Fitting a Nanobody to a Fungal Cupin

A surface that mixes hydrocarbon with charged side chains and exposed backbone sets a binder two tasks: to cover the nonpolar parts, and to supply partners for the polar groups it takes out of water. The site considered here, on an RmlC-like cupin from Pleosporales, is such a surface.

Target sequence: MARPIVLSARAIQNMPEESFPSTTPGGNVTWRTLLSSPSTPSTALTTGLARCAAQGGQLKCHRHSHPEIYYIVSGQGVVSIKGVERAVGKGDVVFIPGDAVHGVRNDDEGEELVWLYVFAADGFGEVVYQFCGEGAGKARL

Starting nanobody: QVQLQESGGGLVQPGGSLRLSCAASGTSVLSPYLGWYRQAPGKERELVASISYGGSTKYAESVEGRFTISRDNVKNTLYLQMNSLKPEDTAMYYCRDFIFDSWGQGTQVTVSS

Predicted complex (target, then binder):
């Protein structure tokens, strides 16, 4: 039986950030995994907060089988989905179909781009990232 | 439910060292995010350090370079190595599981000559 969880913004701010290993061509995006099996009871949903720093912060081109939703918490930037770029900003919702190639970048000079991501998966470990290009690796987060 | 129990506090002279431990029970899986907080008399509880499952860390500015947080995911144990202790480090120290918002009962650290 899954337990109810409320995470305060102050608690989230006090969590360290995660990043891709240097051998992974995922870019310099960072994130915090908030709800994910096995750490939280199985929920059929996995969510976290991702951040791209100003001046070129990036989640590089990739795909995964699970569909995904972003909610833009703060800042502004660009989301690419299936080769189409769209500007995004605070309050925007993005839907990424399963296997759609996508990426995020923040070209703003001073503000970071922050978004909540949600996968329709029990845990982040079930989501296999396939990065674009020859020699690209796979990652589980 | 998850229960957290701190140990390793005590009285130590300025410049000394202590190692705090926090053992988790009631679960086979530790939270991806754990941390140490402290509360001095008359002050609010403040973050000292936090650590992710993968080993990424965050430190309060006042302790960076002197304290080291670590975790042993096999033993379900969180540690805080405290070196170069100062009187202002005197506080009750608590460990926290960020996901389930669970806290230990605390262990007292007193730095005094």

All structures and outcomes here are computed rather than measured, with each change in binding reflecting how a model judges the variant's predicted interface. Residues are numbered sequentially along each chain, without an antibody numbering scheme.

At the outset, binder Y33 and F98 lie against target M15, while binder Y37 and S50 hydrogen-bond to target N14. Each round makes one or more swaps in the working design, the best nanobody so far.

Round 1 makes the CDR2 swap G54→R, which is predicted to boost binding. Glycine only grazes target E18, whereas arginine reaches target L141, rests against it and hydrogen-bonds to its backbone. The added reach plausibly explains the gain, perhaps helped by a positive charge near the glutamate. R54 enters the working design.

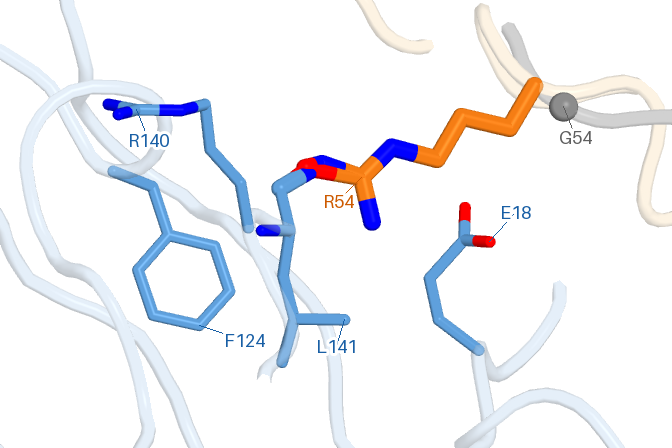
G54→R near target E18, R140 and L141, with the old side chain gray, the new one orange and target residues blue. The close-ups each come from a single predicted structure, whose polar contacts are dashed; the description keeps to bonds found in a majority of the models.

In round 2, P32→K + F100→I is expected to reduce affinity. In CDR1, lysine keeps proline's contact with target S39, adds a backbone hydrogen bond to it and also meets target T33. In CDR3, phenylalanine lies against target R3 and I5, but isoleucine merely brushes R3. Losing the ring may outweigh the new contacts, although neither swap is tested alone. Both are dropped.

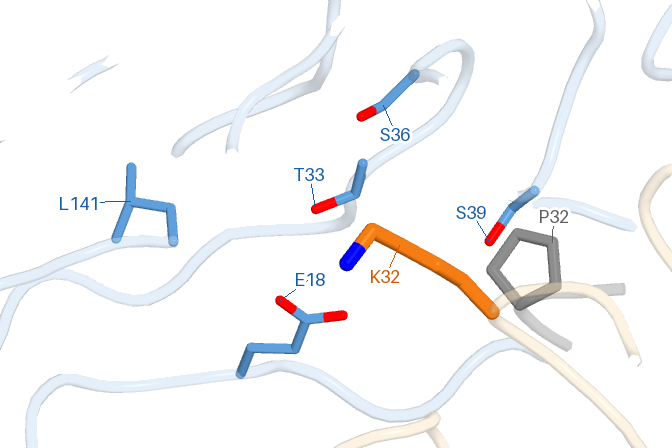
P32→K beside target T33, S36 and S39.

Round 3 combines P32→L + S56→A + F100→Y, and the variant outperforms the working design in silico. Leucine gives up proline's contact with target S39 and finds no lasting partner. Alanine stays against target P16 but loses serine's hydrogen bonds to target E18 and the E17 backbone, while binder R54 gains a salt bridge to E18. Tyrosine preserves the ring's contacts with target R3 and I5. The salt bridge may repay the losses, but no single swap can take the credit. All three carry forward.

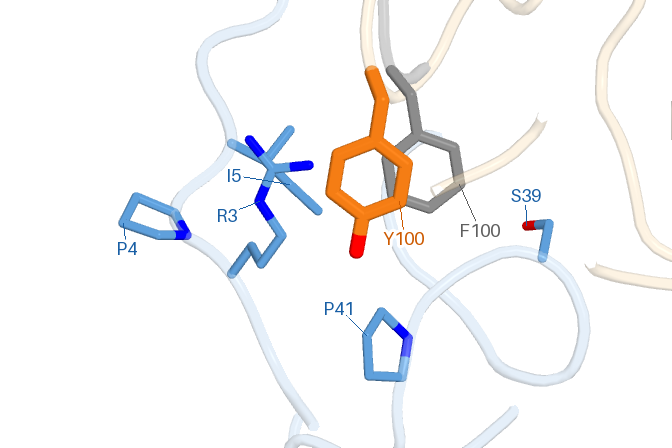
F100→Y beside target R3, I5 and S39.

Round 4 tries S50→L + A56→L, a pair predicted to be severely damaging. Binder L50 trades serine's hydrogen bond to the target N14 backbone for contact with N14 and P16. Binder L56 touches target E18 as well as P16. The nanobody shifts, and its Y33 leaves target P16 and T33, bonding instead to the backbone of A11 and M15. The likely trouble is extra bulk where CDR2 sits close to the target. Neither swap is kept.

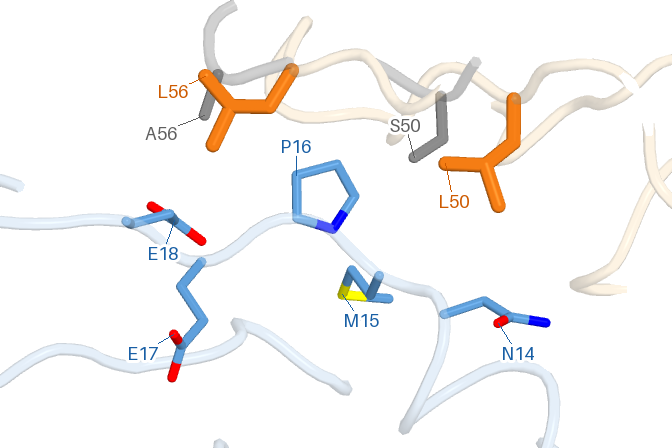
S50→L + A56→L along target N14, P16 and E18.

Round 5, I51→L + Y53→N + R96→L, is predicted to diminish binding. Binder positions 51 and 96 have little contact with the target before or after. Binder Y53 covers target T33, P38 and S39 and hydrogen-bonds to S36, whereas asparagine offers only a hydrogen bond to S39. Binder Y33 also gains contact with S39 but loses target P16 and its bond to the T33 backbone. Either set of losses could matter, and the working design stands.

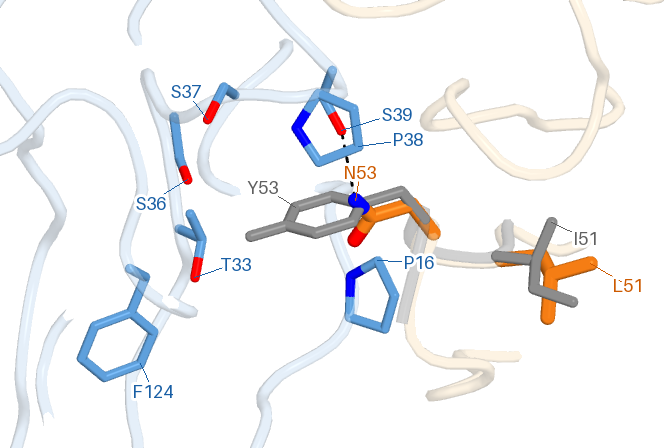
Y53→N + I51→L with target P16, T33, S36, P38 and S39.

The round 6 swap, L30→M, is predicted to be tolerated, with no clear gain or loss. Neither residue engages the target consistently, so exchanging one nonpolar side chain for another presumably changes little. Leucine stays.

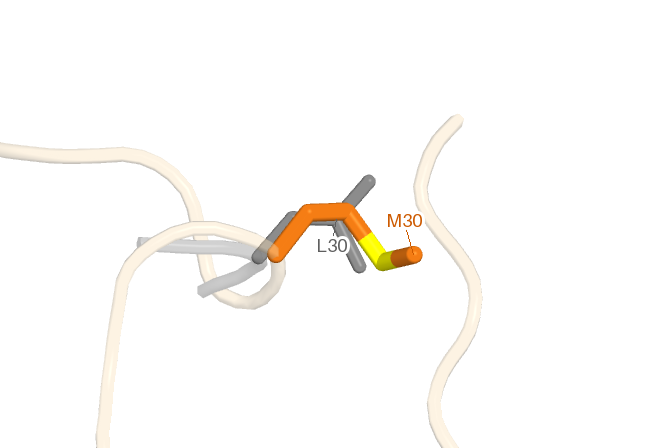
L30→M, with no target residue near enough to be drawn.

Round 7 introduces S28→T + Y53→R, which is expected to enhance affinity. Binder position 28 has no stable contact in either form. Arginine retains only target P38 from tyrosine's partners, while binder L30 gains a backbone hydrogen bond to target S39. CDR1 may be better seated, though the contacts do not fully explain the gain. Since tyrosine's contacts can be given up here, their loss alone is a doubtful explanation for round 5. Both swaps join the working design.

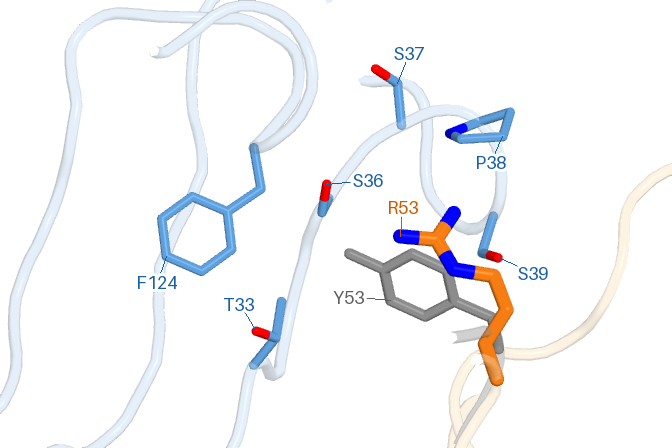
Y53→R beside target T33, S36, P38 and S39.

With L32→G + S50→E + S52→Y, round 8 underperforms badly in silico. In the working design, binder L32 now rests against target T33 and S39, while binder S50 and S52 hydrogen-bond to the target N14 backbone and E18, respectively. The variant cannot be placed reliably, so its contacts are unknown. Replacing small hydrogen-bonding residues with larger ones is a possible cause. All three swaps are discarded.

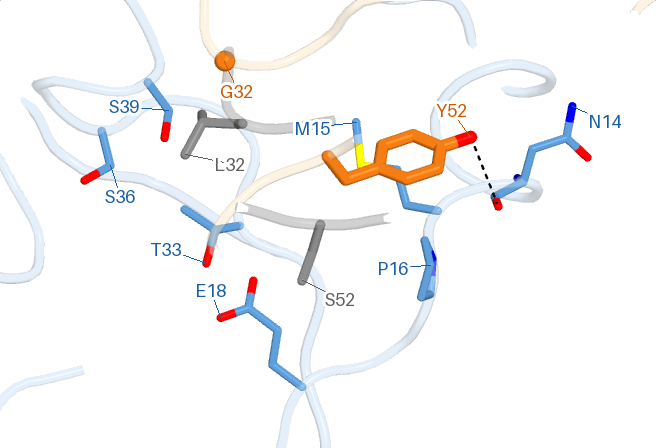
L32→G + S52→Y near target P16, E18, T33 and S39.

Round 9 tests R54→D and is predicted to be very harmful. By this stage arginine only skims target E18, R140 and L141. Aspartate sits against E18, bringing two negative charges together. Among other rearrangements, binder S52 loses its hydrogen bond to E18, and binder Y33 gains one while losing packing against target T33. Repulsion is a reasonable inference, consistent with arginine's advantage over glycine. R54 remains.

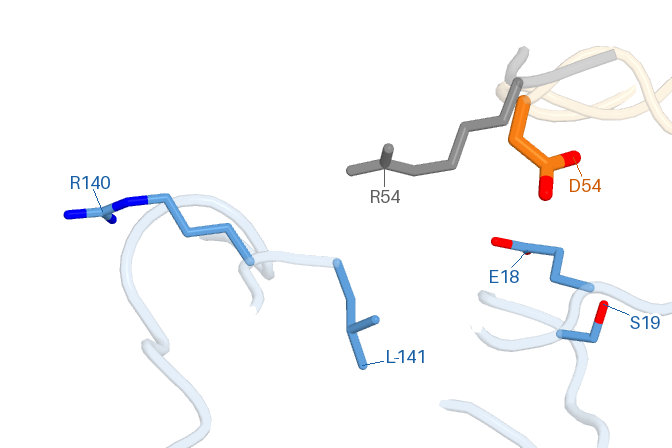
R54→D near target E18, R140 and L141.

In round 10, Y33→F + S50→Y is expected to reduce affinity sharply. Phenylalanine lacks the hydroxyl available for Y33's bond to the target T33 backbone, and tyrosine is far larger than the serine that bonds to the target N14 backbone. No trustworthy pose emerges, so lost bonds and crowding remain conjectures. The pair is set aside.

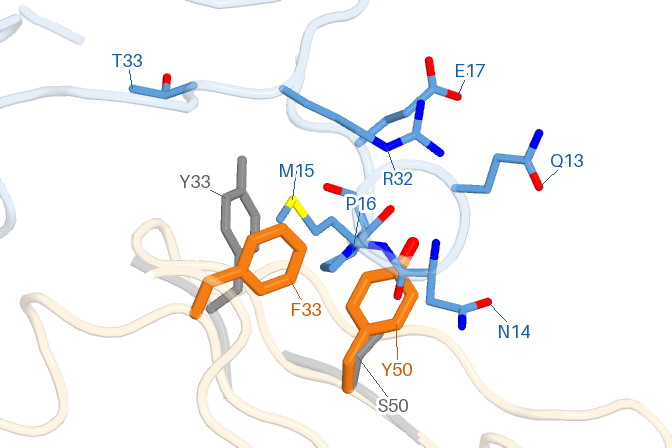
Y33→F + S50→Y laid onto the earlier design's pose, near target N14, M15, P16 and T33.

Round 11 brings Y33→H + A56→G + I99→V, predicted to diminish binding greatly. Histidine keeps the bond to the target T33 backbone and the contact with M15, but loses tyrosine's packing against P16 and T33. Glycine scarcely reaches target P16, where alanine rests. Valine keeps target I5 and L7 and adds T40. Binder S52 also loses its bond to target E18. Thinner coverage of P16 may contribute, and none of the swaps is retained.

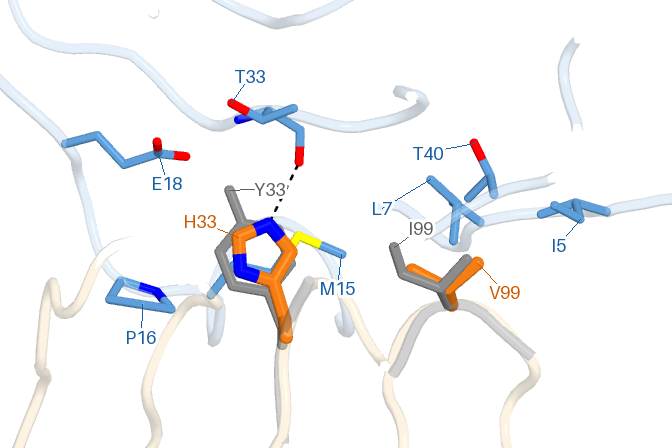
Y33→H + I99→V with target I5, L7, M15, P16 and T33.

Round 12 makes the swap F98→H, which is predicted to be highly damaging. Phenylalanine spans target A11, N14 and M15, but the smaller, more polar histidine holds only A11. CDR1 rearranges too: binder V29, L30 and L32 release target S39, and binder S31 takes it up. A nonpolar ring appears to suit this patch, so F98 stays.

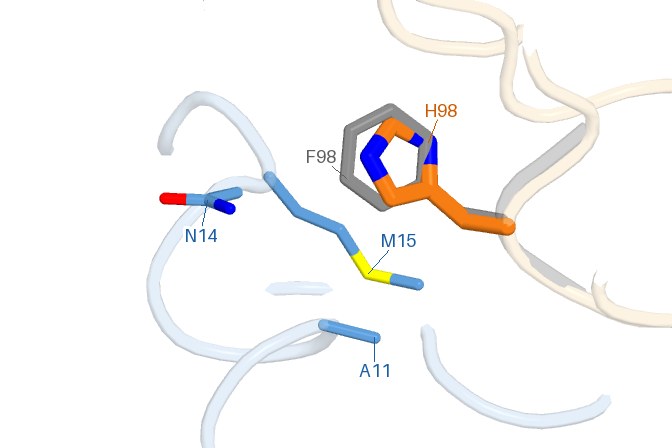
F98→H beside target A11, N14 and M15.

The round 13 variant, L32→Q + T57→M + F98→W, underperforms by a wide margin in silico. Glutamine keeps target T33 and bonds to E18 but gives up S39. Binder position 57 remains at the fringe of target P16. Tryptophan retains target A11 and N14 yet misses M15, and binder Y100 loses target I5 and a bond to the S39 backbone. The larger ring may fit poorly, though its effect is not isolated. The working design is unchanged.

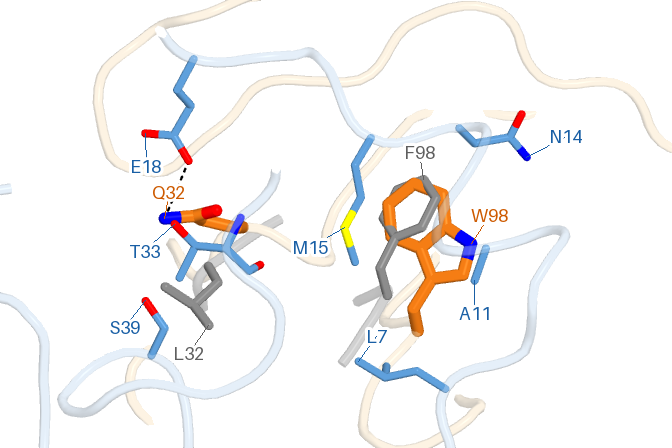
L32→Q + F98→W with target A11, N14, M15, E18 and T33.

Round 14 pairs Y33→F + F98→H and is predicted to be strongly harmful. Binder F33 still meets target M15 and T33, but loses P16 and the backbone hydrogen bond. Histidine again holds only target A11, and CDR1 rearranges as in round 12. Because F98→H alone produces a large predicted loss, the cost of removing the hydroxyl cannot be read from this pair. Both are rejected.

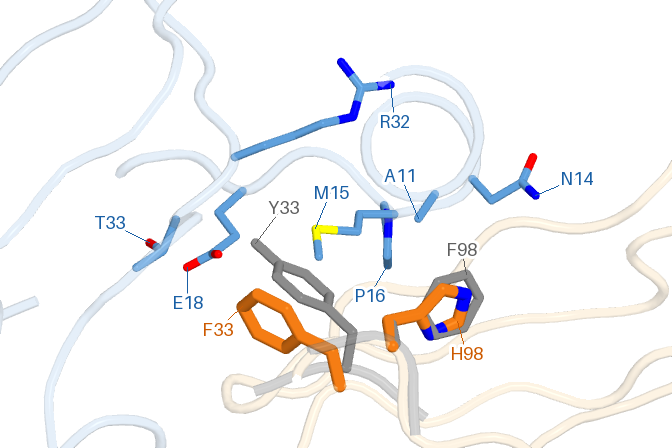
Y33→F + F98→H near target A11, M15, P16 and T33.

In round 15, F98→T is expected to reduce affinity steeply. The short, polar side chain gives up target N14 and M15 and makes only glancing contact with L7 and A11. Binder V29, L30 and L32 again release target S39. Every replacement tried for F98 loses target M15, suggesting that this contact helps seat the nanobody. Phenylalanine is kept.

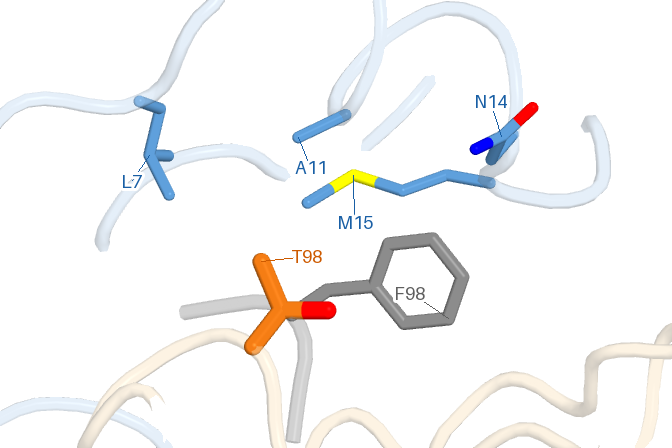
F98→T near target L7, A11, N14 and M15.

The best design overall comes from round 7 and carries S28→T + P32→L + Y53→R + G54→R + S56→A + F100→Y. It far outperforms the starting nanobody in silico, and its interface is modelled with confidence.

Final sequence: QVQLQESGGGLVQPGGSLRLSCAASGTTVLSLYLGWYRQAPGKERELVASISRRGATKYAESVEGRFTISRDNVKNTLYLQMNSLKPEDTAMYYCRDFIYDSWGQGTQVTVSS

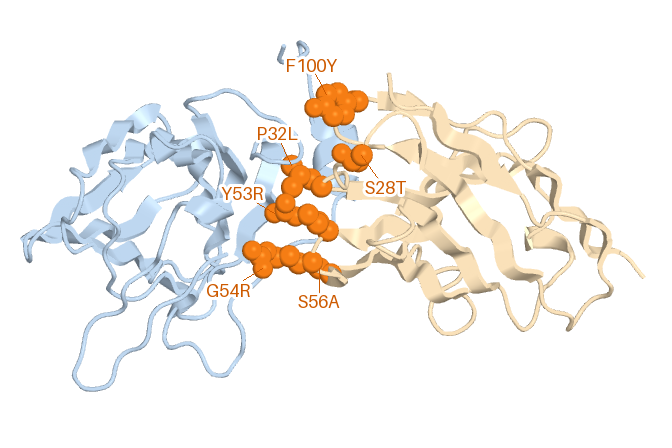
The whole final complex, with the target pale blue, the binder pale orange and side chains that differ from the start as orange spheres.

For this target, the predictions favor an aromatic core: binder F98 across target A11, N14 and M15, and binder Y33 against target M15 and P16, bonded to the T33 backbone. Alongside, aliphatic I99 and a ring at binder position 100 cover target R3, I5 and L7, while CDR1 holds target S39 and framework Y37 and L47 meet target N14. In CDR2 they favor small residues, with serines at 50 and 52 bonding to target N14 and E18 and alanine at 56 against target P16, together with arginines at binder 53 and 54. Most of these preferences rest on contacts or combined swaps, as does the warning against bulk at binder positions 50, 52 and 56. The firmest predicted lessons come from single swaps: avoid negative charge at binder position 54, beside target E18, and avoid smaller, polar replacements for binder F98.